# Changing a minibinder against ribonuclease VapC

The target, ribonuclease VapC from Actinomycetes: MQVVDASAVLDLLLRTPRGERVHALLDRDDVWAPQLVEVEVCSALARLERAGKVSPERLTRAYDSWRTFPYTAVSLSALRDRAWLLRDSVRVVDAFYVAAAVTLGAPLLTSDARLARSPVKGAAILLAQ

The starting minibinder: MERKKLIEKFKKNPEAKKLLEKRKEAKKKGINVNVFTSEELEAAKESADSLEEFQAFLKALAK

Structure prediction before any mutation:
Amino acid sequence: MQVVDASAVLDLLLRTPRGERVHALLDRDDVWAPQLVEVEVCSALARLERAGKVSPERLTRAYDSWRTFPYTAVSLSALRDRAWLLRDSVRVVDAFYVAAAVTLGAPLLTSDARLARSPVKGAAILLAQ
Amino acid sequence: MERKKLIEKFKKNPEAKKLLEKRKEAKKKGINVNVFTSEELEAAKESADSLEEFQAFLKALAK
């Protein structure tokens, strides 16, 4: 069982070098995330398009892969109180992913080194680098 | 651990049994059940004697 954040998902969808590391660490049959990941993945893909950082072809392939990405979601209301308690240790958006990892007793897989360095307790953080 | 044995252990908790039946009915209606609620997480926690069992109950429910 693993929790993934939007950074790990994006690197996997975009097939970056870090995405190869995410793929190697991924427990493919047992991926979990806060439902917030839906917003974050789409928002990040849209930002990359606007910045001209991804070709239209690459964007289409990434989004199509996202549409079929197998994961189990946790409701935000199930995570809200624990995420709120973490607000002094991490950004509140990141706190929902840490809260999911703590609640499930599972590691958090991220490609965000800042999140991996965060002073969080109760969950192991796996950094894809 | 056998999924059938896990489900039978989970059903010994009346609240967990109710949530399992609700999830089964939602699936028959084509309703997406891939989002886990506080009630389902708590029921799995109450029915489990270990982290391994807790995670196994959640995986069995996600099927």

The site centers on target strand residues W32 and T72 to V74. The binder's loop, N34 to F36, forms backbone hydrogen bonds with target A73 and S75, while its fourth helix reaches target M1, D30, L104 and G105.

All structures and outcomes here are computed, not measured. Each mutant is built on and compared with the reference, the best design so far.

## I to E at position 31

This change is predicted to improve binding, and the mutant becomes the reference. Neither side chain at this binder loop position touches the target steadily, so contacts do not explain the gain.

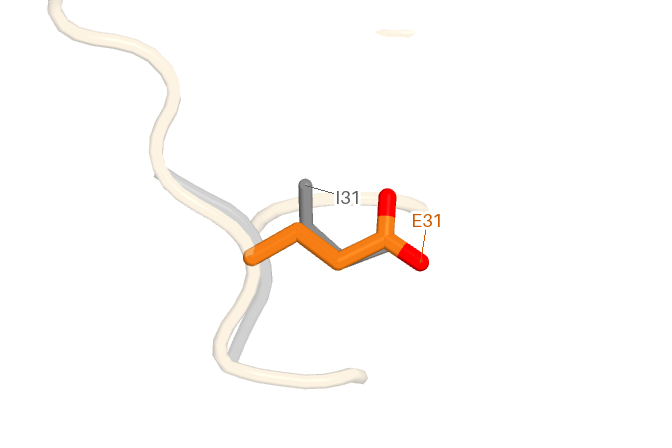
I to E at position 31 has no target residue close enough to draw; close-ups show old side chains in gray, new ones in orange and target residues in blue. Each close-up shows one of several predicted models, with close polar atoms joined by dashes; a bond that most other predictions lack is treated as absent in the text.

## F to K at position 36, Q to E at position 55

Together these are predicted to destabilize the complex greatly, leaving no reliable binding arrangement. Binder F36 rests on target W32 and T72, and Q55 hydrogen-bonds to the backbone of target L104 and G105. Lysine brings charge to a nonpolar contact, while glutamate cannot donate hydrogen bonds; either could be responsible.

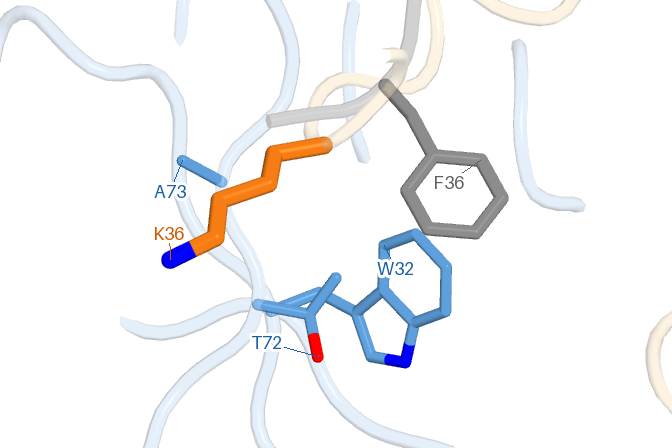
F to K at position 36, overlaid on the reference pose, with target W32, T72 and A73.

## F to L at position 36, L to Q at position 58

Binding is predicted to suffer badly, and the binder's placement becomes uncertain. Binder F36 and L58 both cover target W32, so a smaller residue and a polar one may together leave its ring poorly buried.

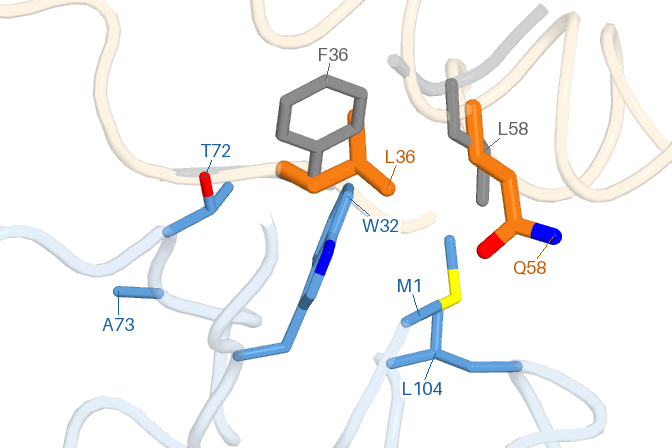
F to L at position 36 and L to Q at position 58, with target M1, W32, T72, A73 and L104.

## F to H at position 36, L to M at position 41

The pair is predicted to impair binding severely, with no dependable model of the interface. Binder L41 only grazes the target, which makes polar histidine beside target W32 the likelier, though unproven, cause.

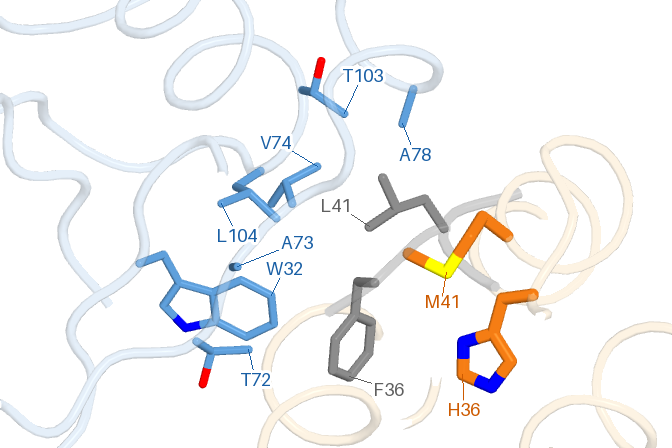
F to H at position 36 and L to M at position 41, overlaid on the reference pose near target W32, T72, T103 and L104.

## A to K at position 62

Predicted binding is essentially unchanged, so the reference stays. Binder A62 just brushes target T72, whereas lysine hydrogen-bonds to it, lies against W32 and forms a salt bridge with D30. Binder L58, however, loses target M1. More contacts need not mean a better design.

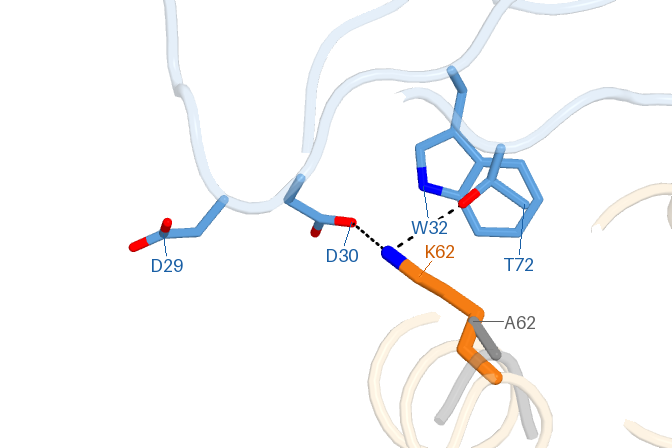
A to K at position 62, with target D29, D30, W32 and T72.

## N to L at position 34, F to Y at position 36

This mutant is predicted to destabilize the complex sharply. Both binder positions keep their backbone hydrogen bonds, and Y36 still meets target W32 and T72, so the contacts leave the loss unexplained.

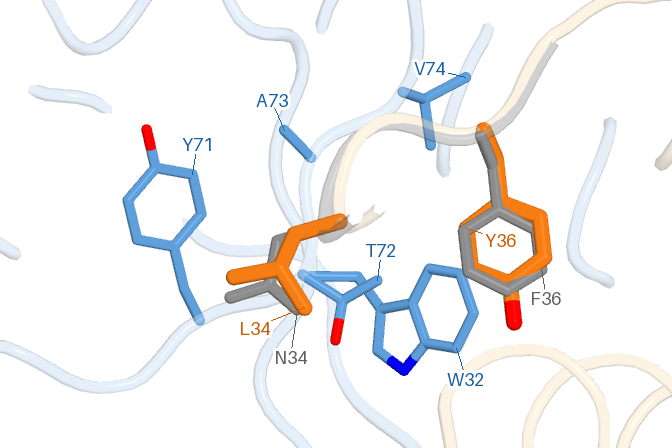
N to L at position 34 and F to Y at position 36, with target W32 and Y71 to V74.

## V to T at position 35, Q to M at position 55

A large loss of binding is predicted, with no convincing fit to the target. Binder V35 sits against target Q35, A73 and S75, where threonine adds polarity. Methionine cannot reproduce the hydrogen bonding of binder Q55. Either may matter.

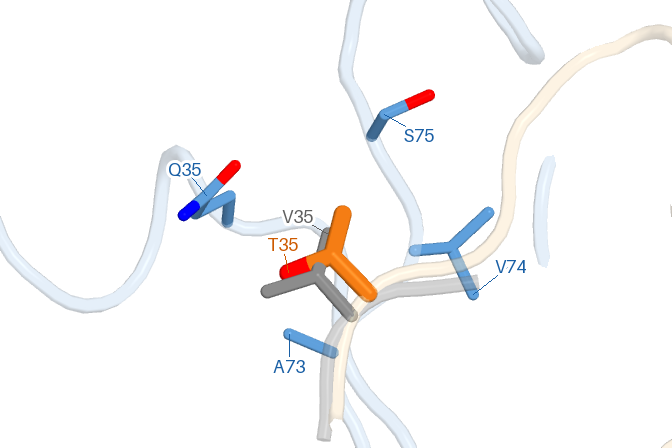
V to T at position 35, with target Q35, A73, V74 and S75.

## S to A at position 38, K to R at position 59

These changes are predicted to stabilize the complex, and both join E31 in the reference. Binder A38 keeps the contact with target A78, and R59 keeps the salt bridge to target D30, although L58 loses target M1. Alanine's helix preference or arginine's broader charged group might help, but their effects cannot be separated.

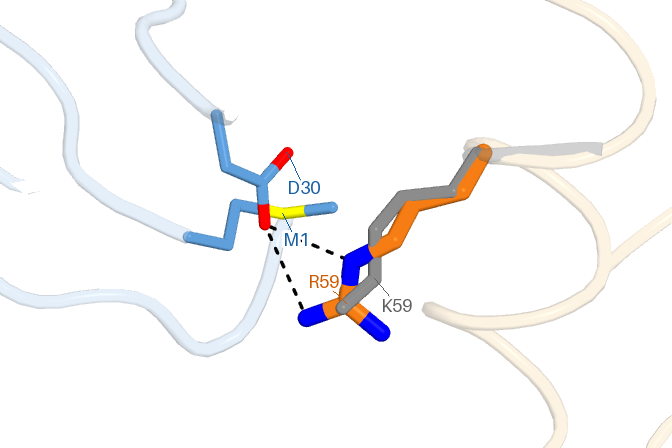
K to R at position 59, with target M1 and D30.

## F to I at position 36

Isoleucine is predicted to improve binding and is carried forward. It preserves the packing on target W32 and T72 and the backbone hydrogen bonds. Binder L41 now reaches target T103 and R59 reaches target M1, while L51 loses target G105. A compact, beta-branched side chain may suit this strand-like pairing and let the helices settle differently.

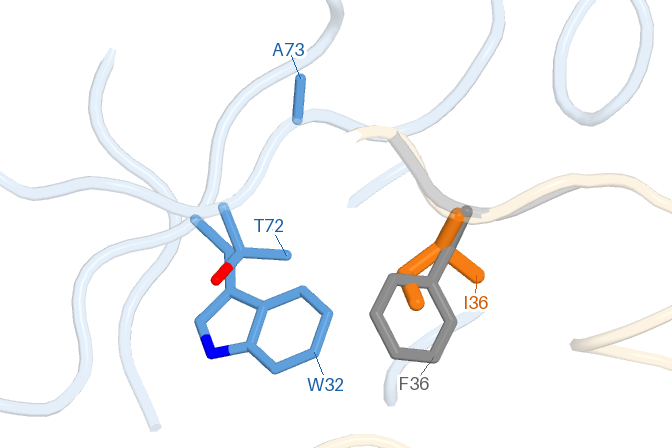
F to I at position 36, with target W32, T72 and A73.

## V to R at position 35, I to L at position 36

The complex is predicted to be much less stable. Binder R35 retains valine's partners, but L36 loses target T72, even as L58 gains target M1 and A62 gains target W32. Leucine's different branching or arginine's charge could be the cost.

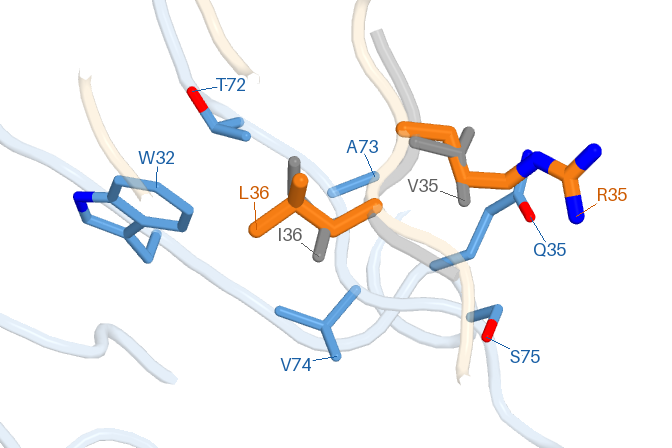
V to R at position 35 and I to L at position 36, with target W32, Q35 and T72 to S75.

## F to H at position 54, L to E at position 58

These changes are predicted to impair binding greatly, and no trustworthy arrangement emerges. Binder F54 covers target L104, and L58 covers target W32. Polar and charged replacements probably suit these greasy surfaces poorly.

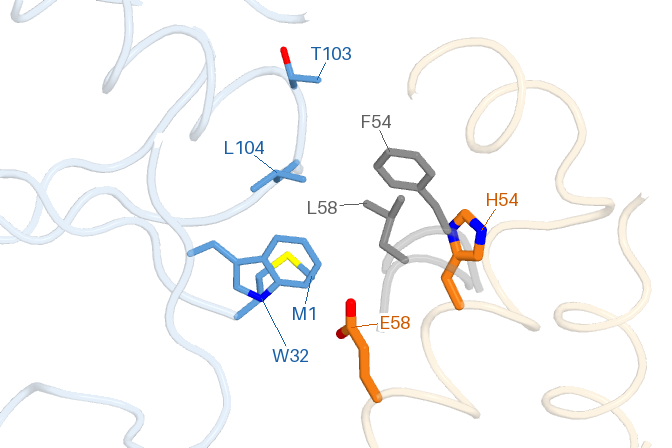
F to H at position 54 and L to E at position 58, overlaid on the reference pose, with target M1, W32, T103 and L104.

## V to N at position 35, A to E at position 38

Strong destabilization is predicted, and the binder's position is unresolved. Binder V35 and A38 make small nonpolar contacts, with target A73 and A78 among their partners. Asparagine adds polarity, and glutamate may be too large or too charged.

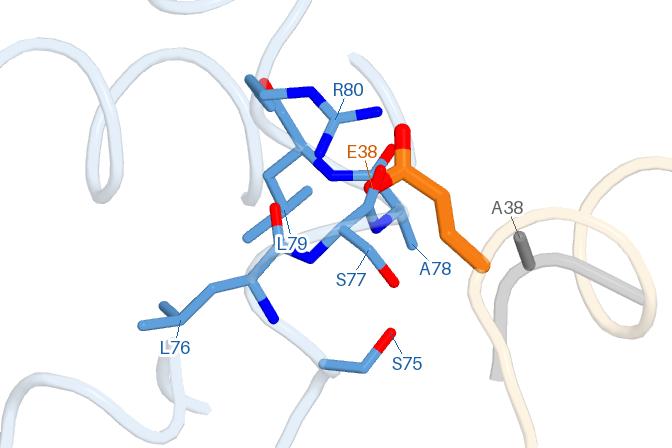
A to E at position 38, overlaid on the reference pose, with target S75 to R80.

## I to Q at position 36

Glutamine alone is predicted to impair binding severely. The backbone hydrogen bonds and contact with target W32 survive, but packing on target T72 disappears. This suggests that the position needs a well-fitting hydrophobic side chain as well as backbone pairing.

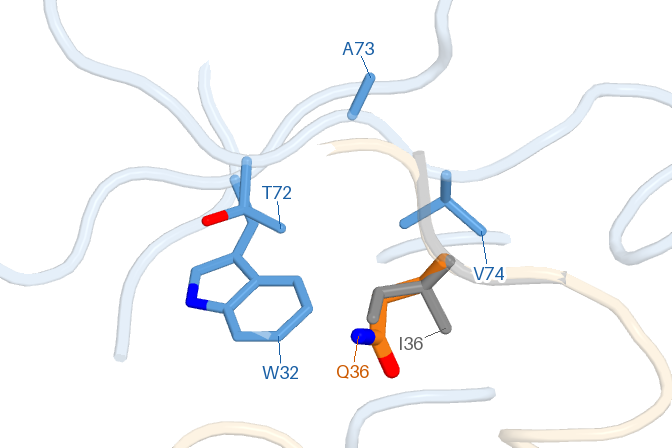
I to Q at position 36, with target W32, T72, A73 and V74.

## I to P at position 36, R to E at position 59

This combination is predicted to destabilize the complex heavily, yielding no credible binding mode. Proline lacks the backbone NH for pairing with the target strand, and glutamate would face target D30 with a like charge. Either could suffice.

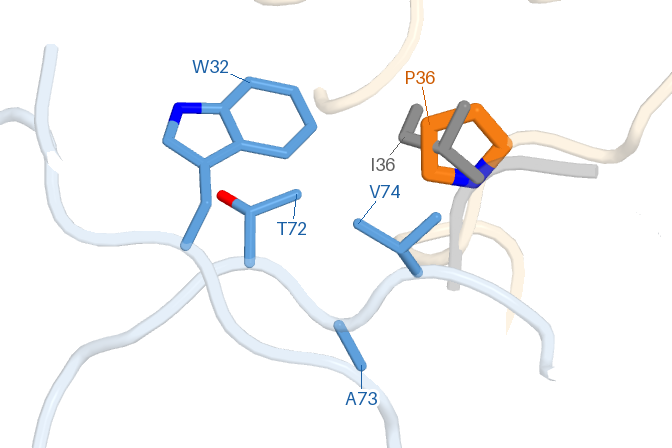
I to P at position 36, with target W32, T72, A73 and V74.

## V to P at position 35, I to F at position 36

The mutant is predicted to impair binding. Binder P35 adds contact with target V74, but N34 loses its backbone hydrogen bond to target A73, perhaps because proline constrains the loop. With phenylalanine back, the contacts of binder L41, L51 and R59 revert to their pattern before I36.

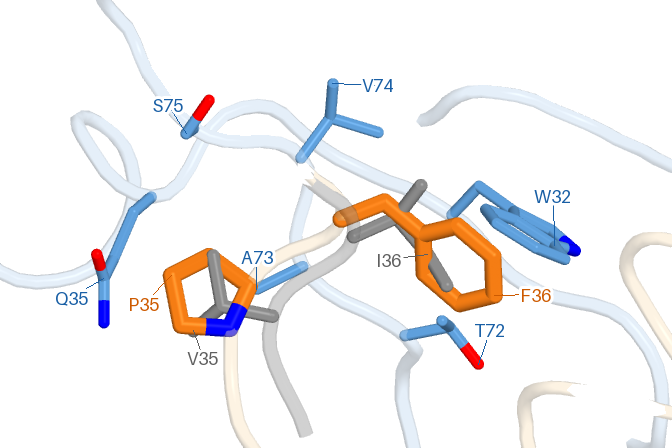
V to P at position 35 and I to F at position 36, with target W32, Q35 and T72 to S75.

## V to L at position 35, L to I at position 41

These changes are predicted to leave binding about the same and are not kept. Binder L35 adds target V74 to valine's partners, and I41 still meets target T103. Both positions seem to tolerate these similar hydrophobic residues.

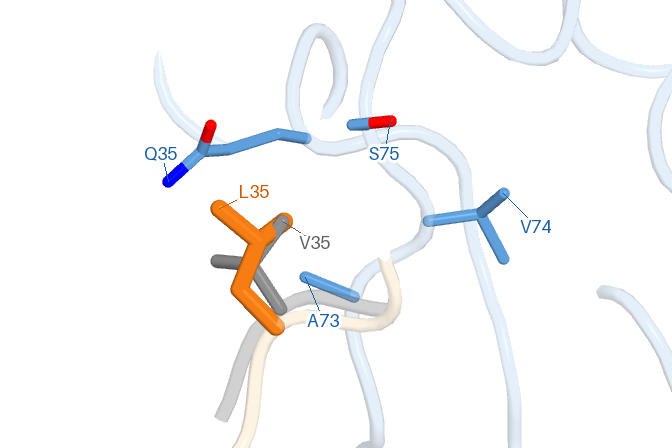
V to L at position 35, with target Q35, A73, V74 and S75.

## N to Q at position 34, L to M at position 51

Weaker binding is predicted. Binder M51 gains a contact with target G105, which leucine only skims, but Q34 loses the backbone hydrogen bond to target A73. The frayed pairing may outweigh the added packing.

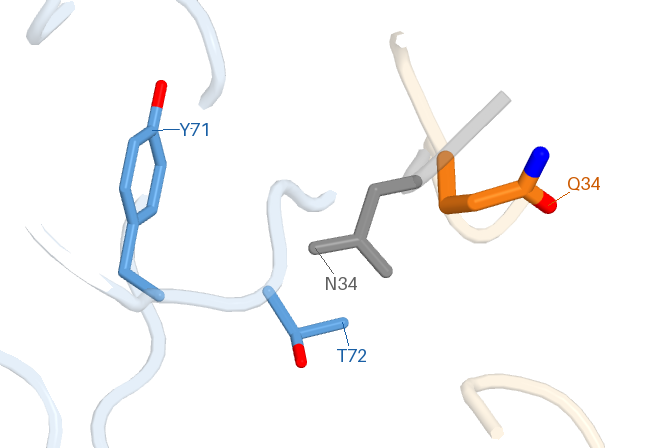
N to Q at position 34, with target Y71 and T72.

## What this target wants

The best design carries E31, I36, A38 and R59. It is predicted to bind far better than the start, with a confidently modeled interface.

Its sequence: MERKKLIEKFKKNPEAKKLLEKRKEAKKKGENVNVITAEELEAAKESADSLEEFQAFLRALAK

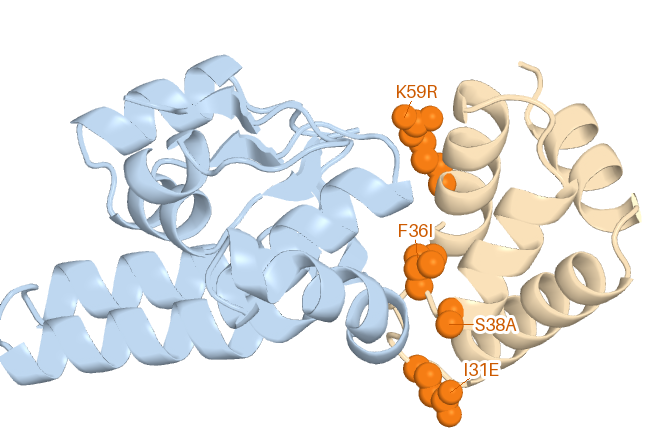
The final complex, with the target pale blue, the binder pale orange and side chains that differ from the start as orange spheres.

The predictions favor a binder loop whose backbone pairs with target A73 and S75, using N34, valine or leucine at 35, and isoleucine at 36 against target W32 and T72. Around it, they favor a small residue at binder position 38 beside target A78, and hydrophobic residues at 41, 54 and 58 against target T103, L104 and W32. Binder Q55 supplies hydrogen bonding to the target backbone at L104 and G105, and a positive residue at 59 complements target D30. Glutamate is favored at binder position 31, for reasons the contacts do not reveal.

The predictions most clearly disfavor a polar residue such as glutamine at binder position 36. They also argue against proline at 35 or 36, polar residues at 35, 54 or 58, and negative charge at 38, 55 or 59, though these warnings all rest on paired changes.